Q: The target is a bacterial DUF4286 domain-containing protein.

Target sequence: MTKLFVMAAPILPGQTERWQRFLNTLNGEKSNEYKASREKLEVRERVFFQHTPQGDMVIVTFEGNDPESALTRFAQGRDAFTQWFLDEVKAIHGLDLTSPPRELMPELYADTGEVHASTY

Starting nanobody sequence: QVQLVESGGGLVQPGGSLRLSCAASGFPSGEYSKYNMGWFRQAPGQGLEAVAAILARDNKGYYADSVKGRFTISRDNSKNTLYLQMNSLRAEDTAVYYCAAGPGSYFGLPFILDYWGQGTLVTVSS

A: All structures and binding outcomes discussed here are computed predictions, not measurements.

Q: What happens with Y to H at position 62, in the binder's CDR2?

A: The variant scores below the starting design. Y62 rests against the target's L12, P13 and Q15, whereas with histidine the binder has no reliable predicted placement. The smaller, more polar ring may cover that loop less well.

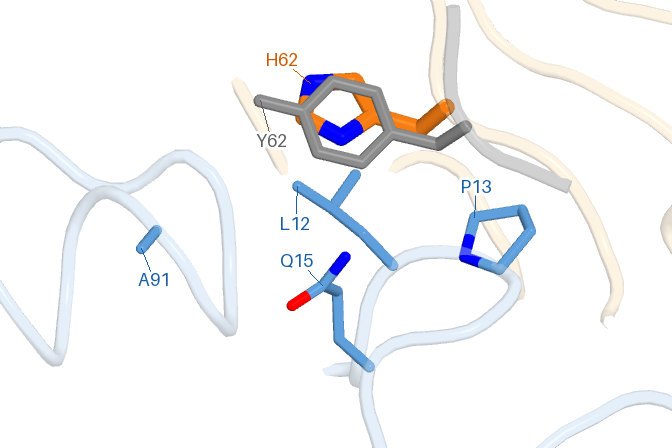
Y to H at position 62, with the old side chain in gray, the new one in orange and target residues L12, P13, Q15 and A91 in blue. Here and below, any dashes link polar atoms that lie close in one sampled model; a bond that most other predictions lack is treated as absent in the text.

Q: How about G to L at position 108, in CDR3?

A: This edit is predicted to be deleterious. Glycine only grazes the target's P10, and the leucine variant cannot be placed with confidence. There may be little room for a side chain here, or the loop may need glycine's flexibility.

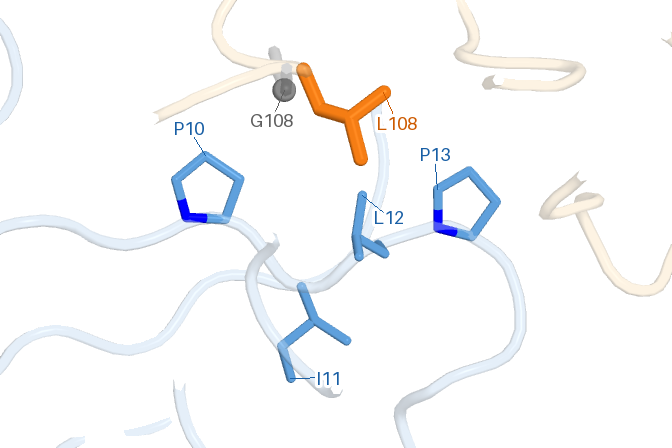
G to L at position 108, with target residues P10, I11, L12 and P13.

Q: And next door, L to N at position 109?

A: It is expected to give a weaker binder. L109 nestles among the target's P10, Q54, G55 and M57, while asparagine leaves the binding arrangement uncertain. A polar amide is probably a poor partner for the nonpolar proline and methionine side chains.

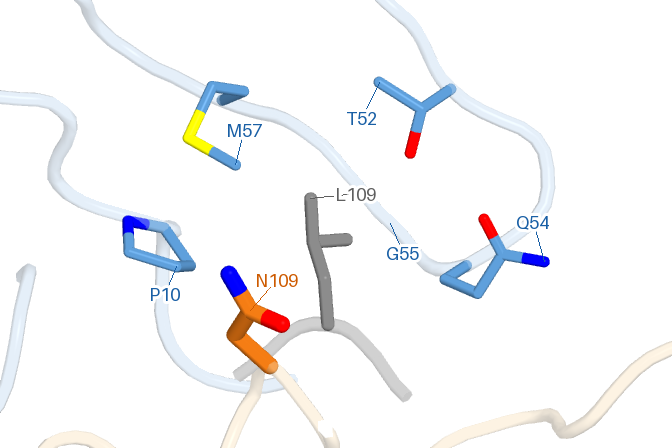
L to N at position 109, with target residues P10, T52, Q54, G55 and M57.

Q: What does Y to R at position 106, also in CDR3, do?

A: It is predicted to diminish binding. Tyrosine lies across the target's P101, E103 and L104. Arginine could in principle pair with that glutamate, but no dependable structure emerges to support this. The patch seems to prefer a broad ring to a flexible, charged chain.

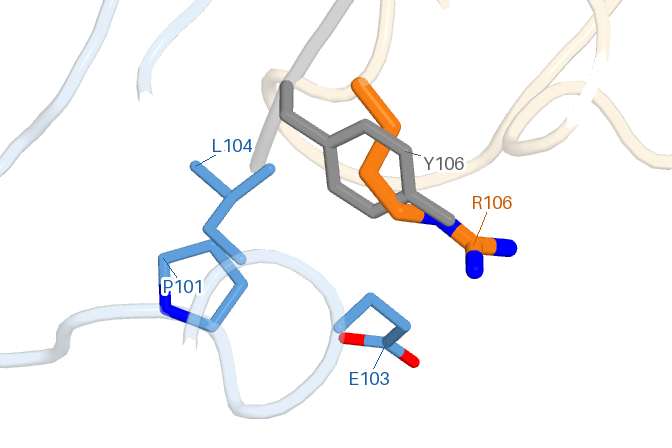
Y to R at position 106, overlaid on the earlier design's pose, with target residues P101, E103 and L104.

Q: Suppose a round combines L to I at position 55, Y to T at position 62 and L to N at position 109?

A: The combination scores below the start, and its placement is unresolved. In CDR2, L55 and Y62 both originally touch the target's L12, while L109 in CDR3 covers the patch around the target's P10. The asparagine is unfavorable alone, but the other edits' shares cannot be separated.

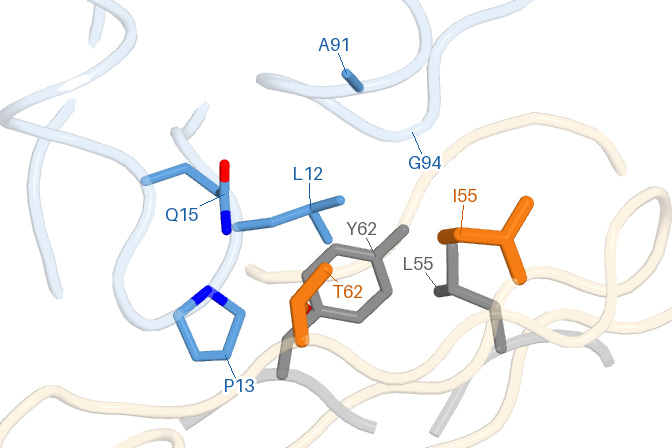
Y to T at position 62 and L to I at position 55, with target residues L12, P13, Q15, A91 and G94.

Q: What about P to Y at position 110, in CDR3?

A: The edit is predicted to be neutral and is not kept. Proline sits against the target's Q54. The tyrosine variant's position on the target is uncertain, so contacts cannot explain the tolerance.

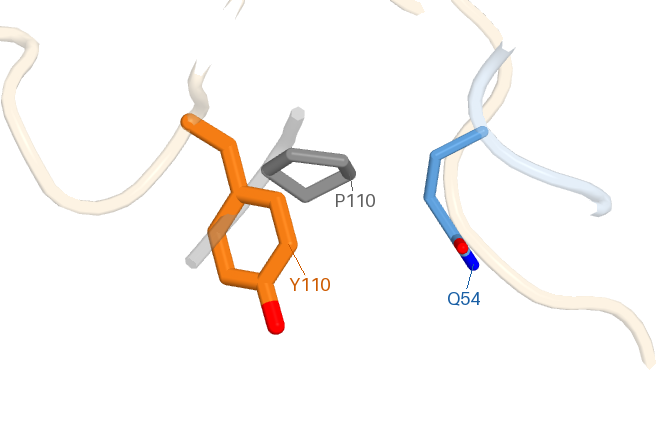
P to Y at position 110, with target residue Q54.

Q: How does S to L at position 105, in the same loop, fare?

A: Weaker binding is expected, so the start remains the best design so far. Serine touches the target's P101. Leucine might seem a good partner for proline, but it yields no trustworthy complex, perhaps because it is too bulky here.

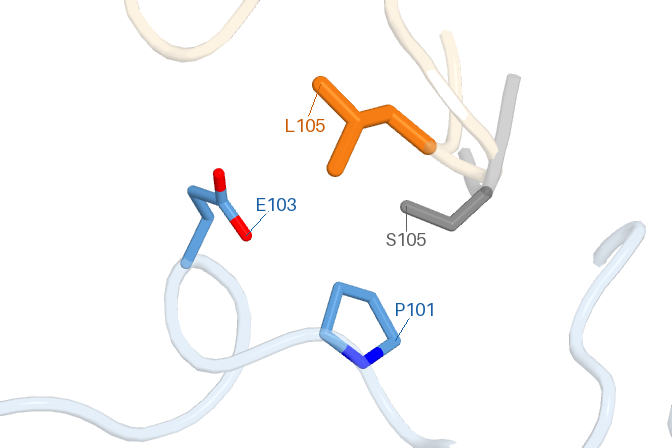
S to L at position 105, with target residues P101 and E103.

Q: What comes of R to M at position 57, in CDR2?

A: It is predicted to boost binding, and the variant becomes the best design so far. Arginine hydrogen-bonds to the backbone of the target's G94; methionine instead lies against the target's K90, G94 and L95. Removing a positive charge near that lysine may help. The gain comes despite a lost backbone hydrogen bond between the binder's Y63 and the target's P13.

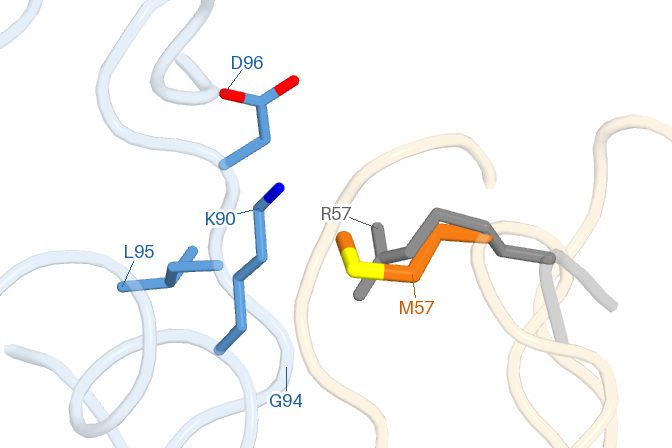
R to M at position 57, with target residues K90, G94, L95 and D96.

Q: With M57 in place, what about G to Q at position 102, in CDR3?

A: It scores about level with the best design so far and is set aside. Neither residue keeps a steady contact with the target. The backbone bond from the binder's Y63 to the target's P13 returns, without an evident net benefit.

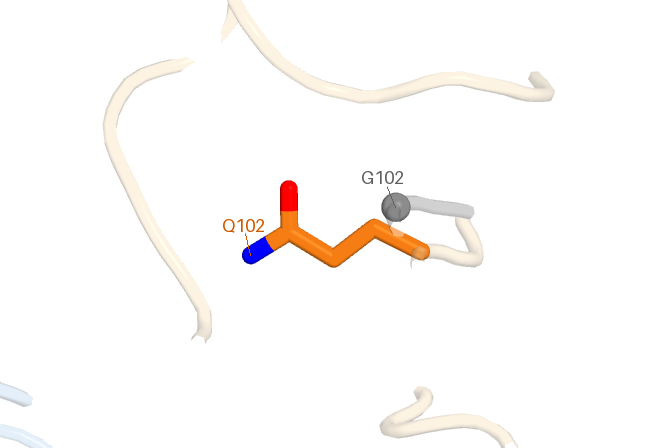
G to Q at position 102, with no target residue close enough to draw.

Q: And Y to M at position 62?

A: That is predicted to be strongly deleterious. Tyrosine now leans on the target's L12 and Q15, and with methionine the binding geometry is unclear. Hydrophobic character alone seems insufficient; the flat ring, its hydroxyl or both may matter.

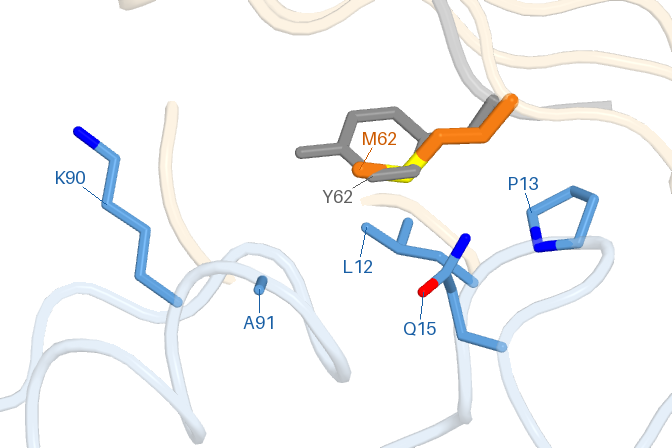
Y to M at position 62, with target residues L12, P13, Q15, K90 and A91.

Q: What is the effect of F to G at position 111, in CDR3?

A: The variant is expected to be a stronger binder, so G111 is carried forward with M57. Neither phenylalanine nor glycine consistently touches the target, so direct contacts offer no explanation. Removing the ring might let CDR3 settle more comfortably.

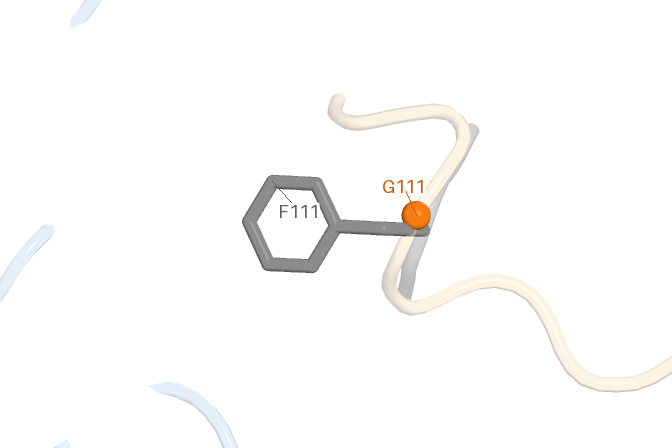
F to G at position 111, with no target residue near enough to show.

Q: How about a round with M to S at position 57, N to G at position 59 and I to Q at position 112?

A: Together they are predicted to be beneficial, and all three are kept. In CDR2, M57 by now rests only on the target's G94, whereas serine hydrogen-bonds to the target's K90. Position 59 has no lasting contact either way. In CDR3, I112 brushes the target's L104, and glutamine skims its P10, E103 and L104. The new hydrogen bond may contribute, but no edit can be credited alone.

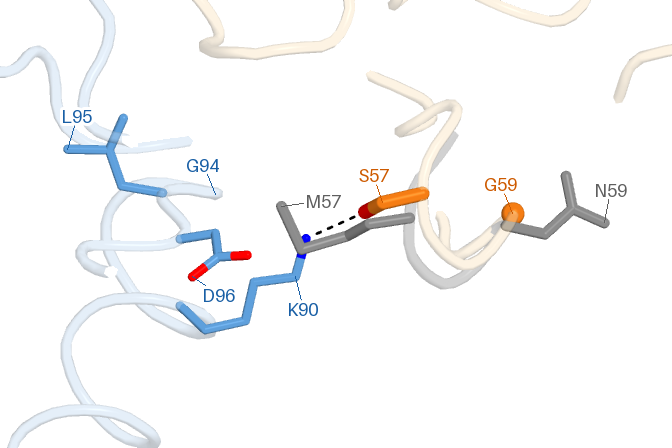
M to S at position 57 and N to G at position 59, with target residues K90, G94, L95 and D96.

Q: What if CDR3 takes Y to I at position 106, F to V at position 107 and L to N at position 109?

A: This scores far below the best design so far. Position 106 keeps the target's E103 and L104 but loses P101. F107 covers the target's L12 and P13, while valine scarcely reaches L12. Position 109 retains only the target's P10.

Elsewhere, the binder's S105 meets the target's L95, its Q112 hydrogen-bonds to the target's E103 backbone, and its D65 no longer sits near the target's like-charged E17. These changes apparently cannot offset the lost packing.

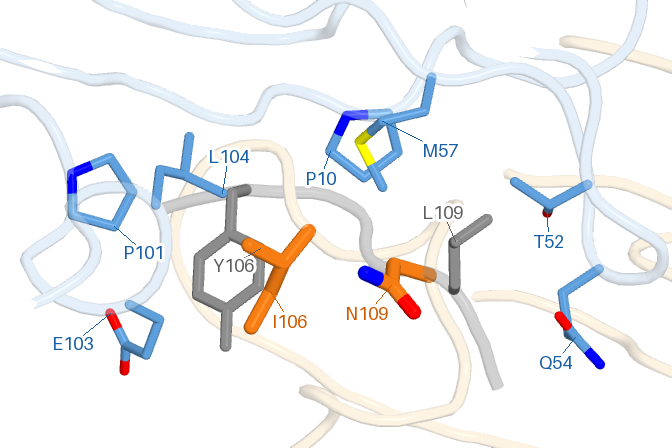
Y to I at position 106 and L to N at position 109, with target residues including P10, M57, P101, E103 and L104.

Q: What does Y to N at position 62 give?

A: A weaker binder is predicted. Asparagine still touches the target's L12 and forms a hydrogen bond with its Q15, where tyrosine packs against both. That bond seems to be worth less than the ring's broad surface.

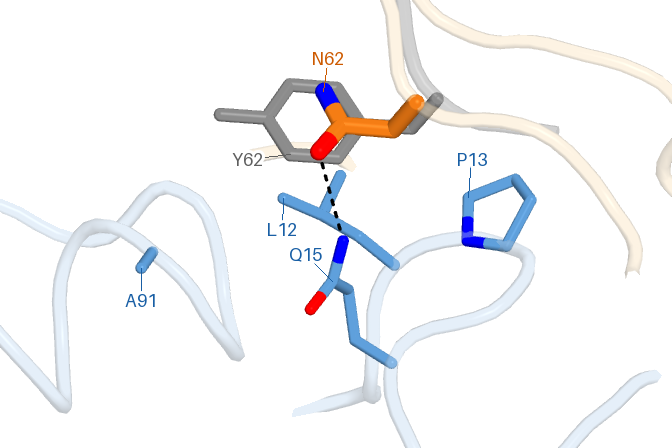
Y to N at position 62, with target residues L12, P13, Q15 and A91.

Q: And Y to W at position 62?

A: It is predicted to diminish binding sharply. Tyrosine's fit against the target's L12 and Q15 gives way to an ill-defined complex. Being aromatic is apparently not enough, and the larger double ring may not fit.

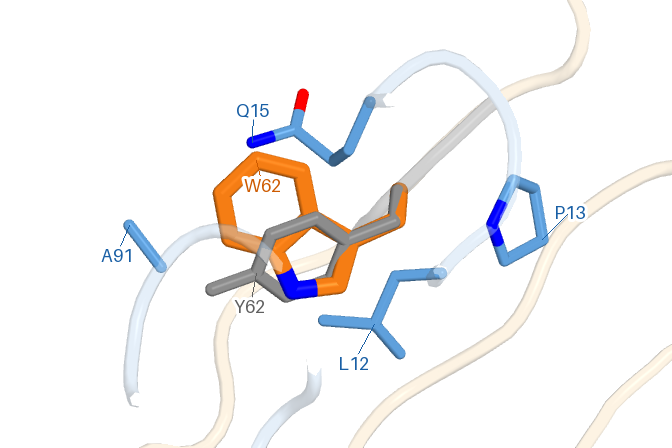
Y to W at position 62, overlaid on the earlier design's pose, with target residues L12, P13, Q15 and A91.

Q: How does G to W at position 108 turn out?

A: It scores far below the best design so far. Where glycine hardly reaches the target's P10, tryptophan spreads over P10, I11, L12 and P13 and hydrogen-bonds to the I11 backbone. The binder's S105 and Y106 also gain contacts, with the target's P101 and A8 respectively.

However, the binder's S57 loses its bond to the target's K90, and its F107 leaves the target's P13. The bulky ring probably shifts the binder, adding contacts at the expense of the overall fit.

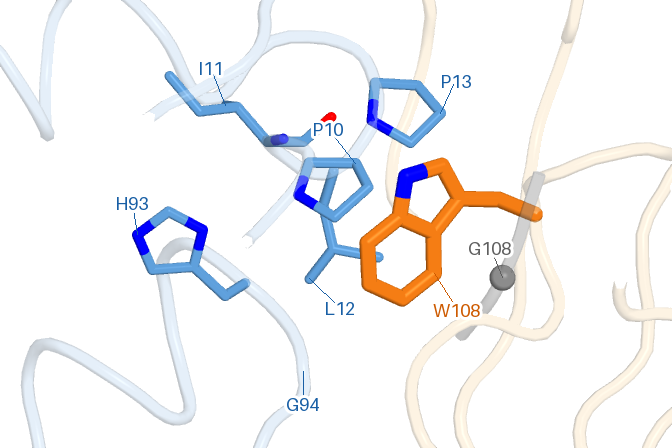
G to W at position 108, with the old binder overlaid on the new pose beside target residues P10, I11, L12, P13, H93 and G94.

Q: What about Y to L at position 106?

A: The variant is expected to be a much weaker binder. Leucine keeps the target's E103 and L104 but trades P101 for P10. The binder's F107 comes away from the target's L12 and P13, its S57 loses the bond to the target's K90, and its D114 approaches the target's similarly charged E103. Tyrosine may therefore help position the wider interface.

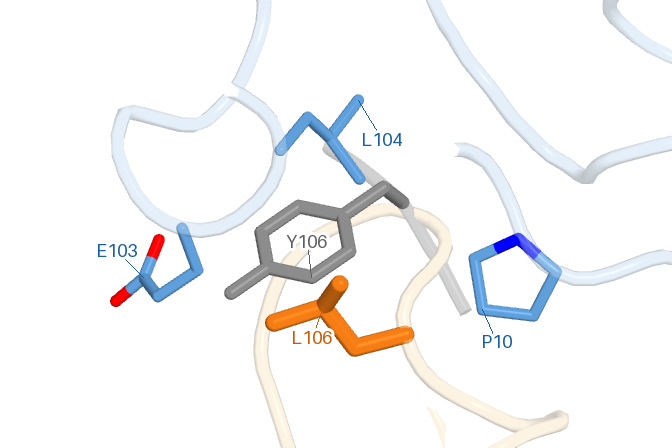
Y to L at position 106, with the old binder overlaid on the new pose beside target residues P10, E103 and L104.

Q: Which design is best overall?

A: It is the one carrying S57, G59, G111 and Q112. It scores far above the start, and its predicted interface is moderately confident.

Its sequence: QVQLVESGGGLVQPGGSLRLSCAASGFPSGEYSKYNMGWFRQAPGQGLEAVAAILASDGKGYYADSVKGRFTISRDNSKNTLYLQMNSLRAEDTAVYYCAAGPGSYFGLPGQLDYWGQGTLVTVSS

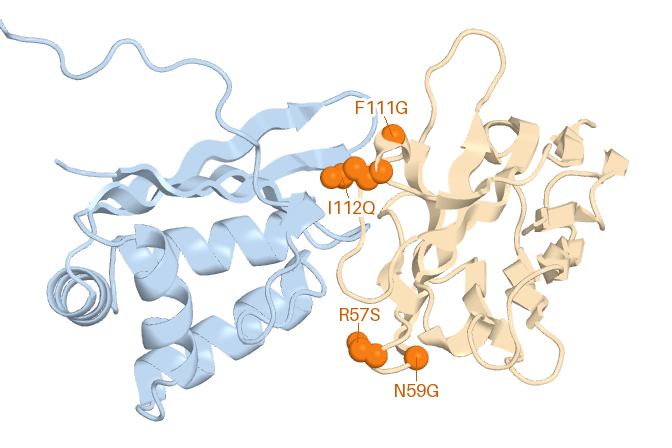
The whole final complex, with the target in pale blue, the binder in pale orange and side chains that differ from the start as orange spheres.

Q: What does this target want from a binder?

A: The predictions favor nonpolar and aromatic cover for the target's L12 and P13, supplied by the binder's A53, L55, Y62 and F107. Beside them, the binder's framework residue Y63 forms backbone hydrogen bonds with the target's P13 and G14. Tyrosine outranks every replacement tried at position 62, and also at 106, where it spans the target's P101, E103 and L104. Leucine at 109 suits the patch around the target's P10 and M57.

At binder position 57, an uncharged side chain near the target's K90 is favored, and at 111 glycine is preferred to phenylalanine. The predictions argue against bulk at 105 or 108, a polar amide at 109, and new contacts that displace the existing packing.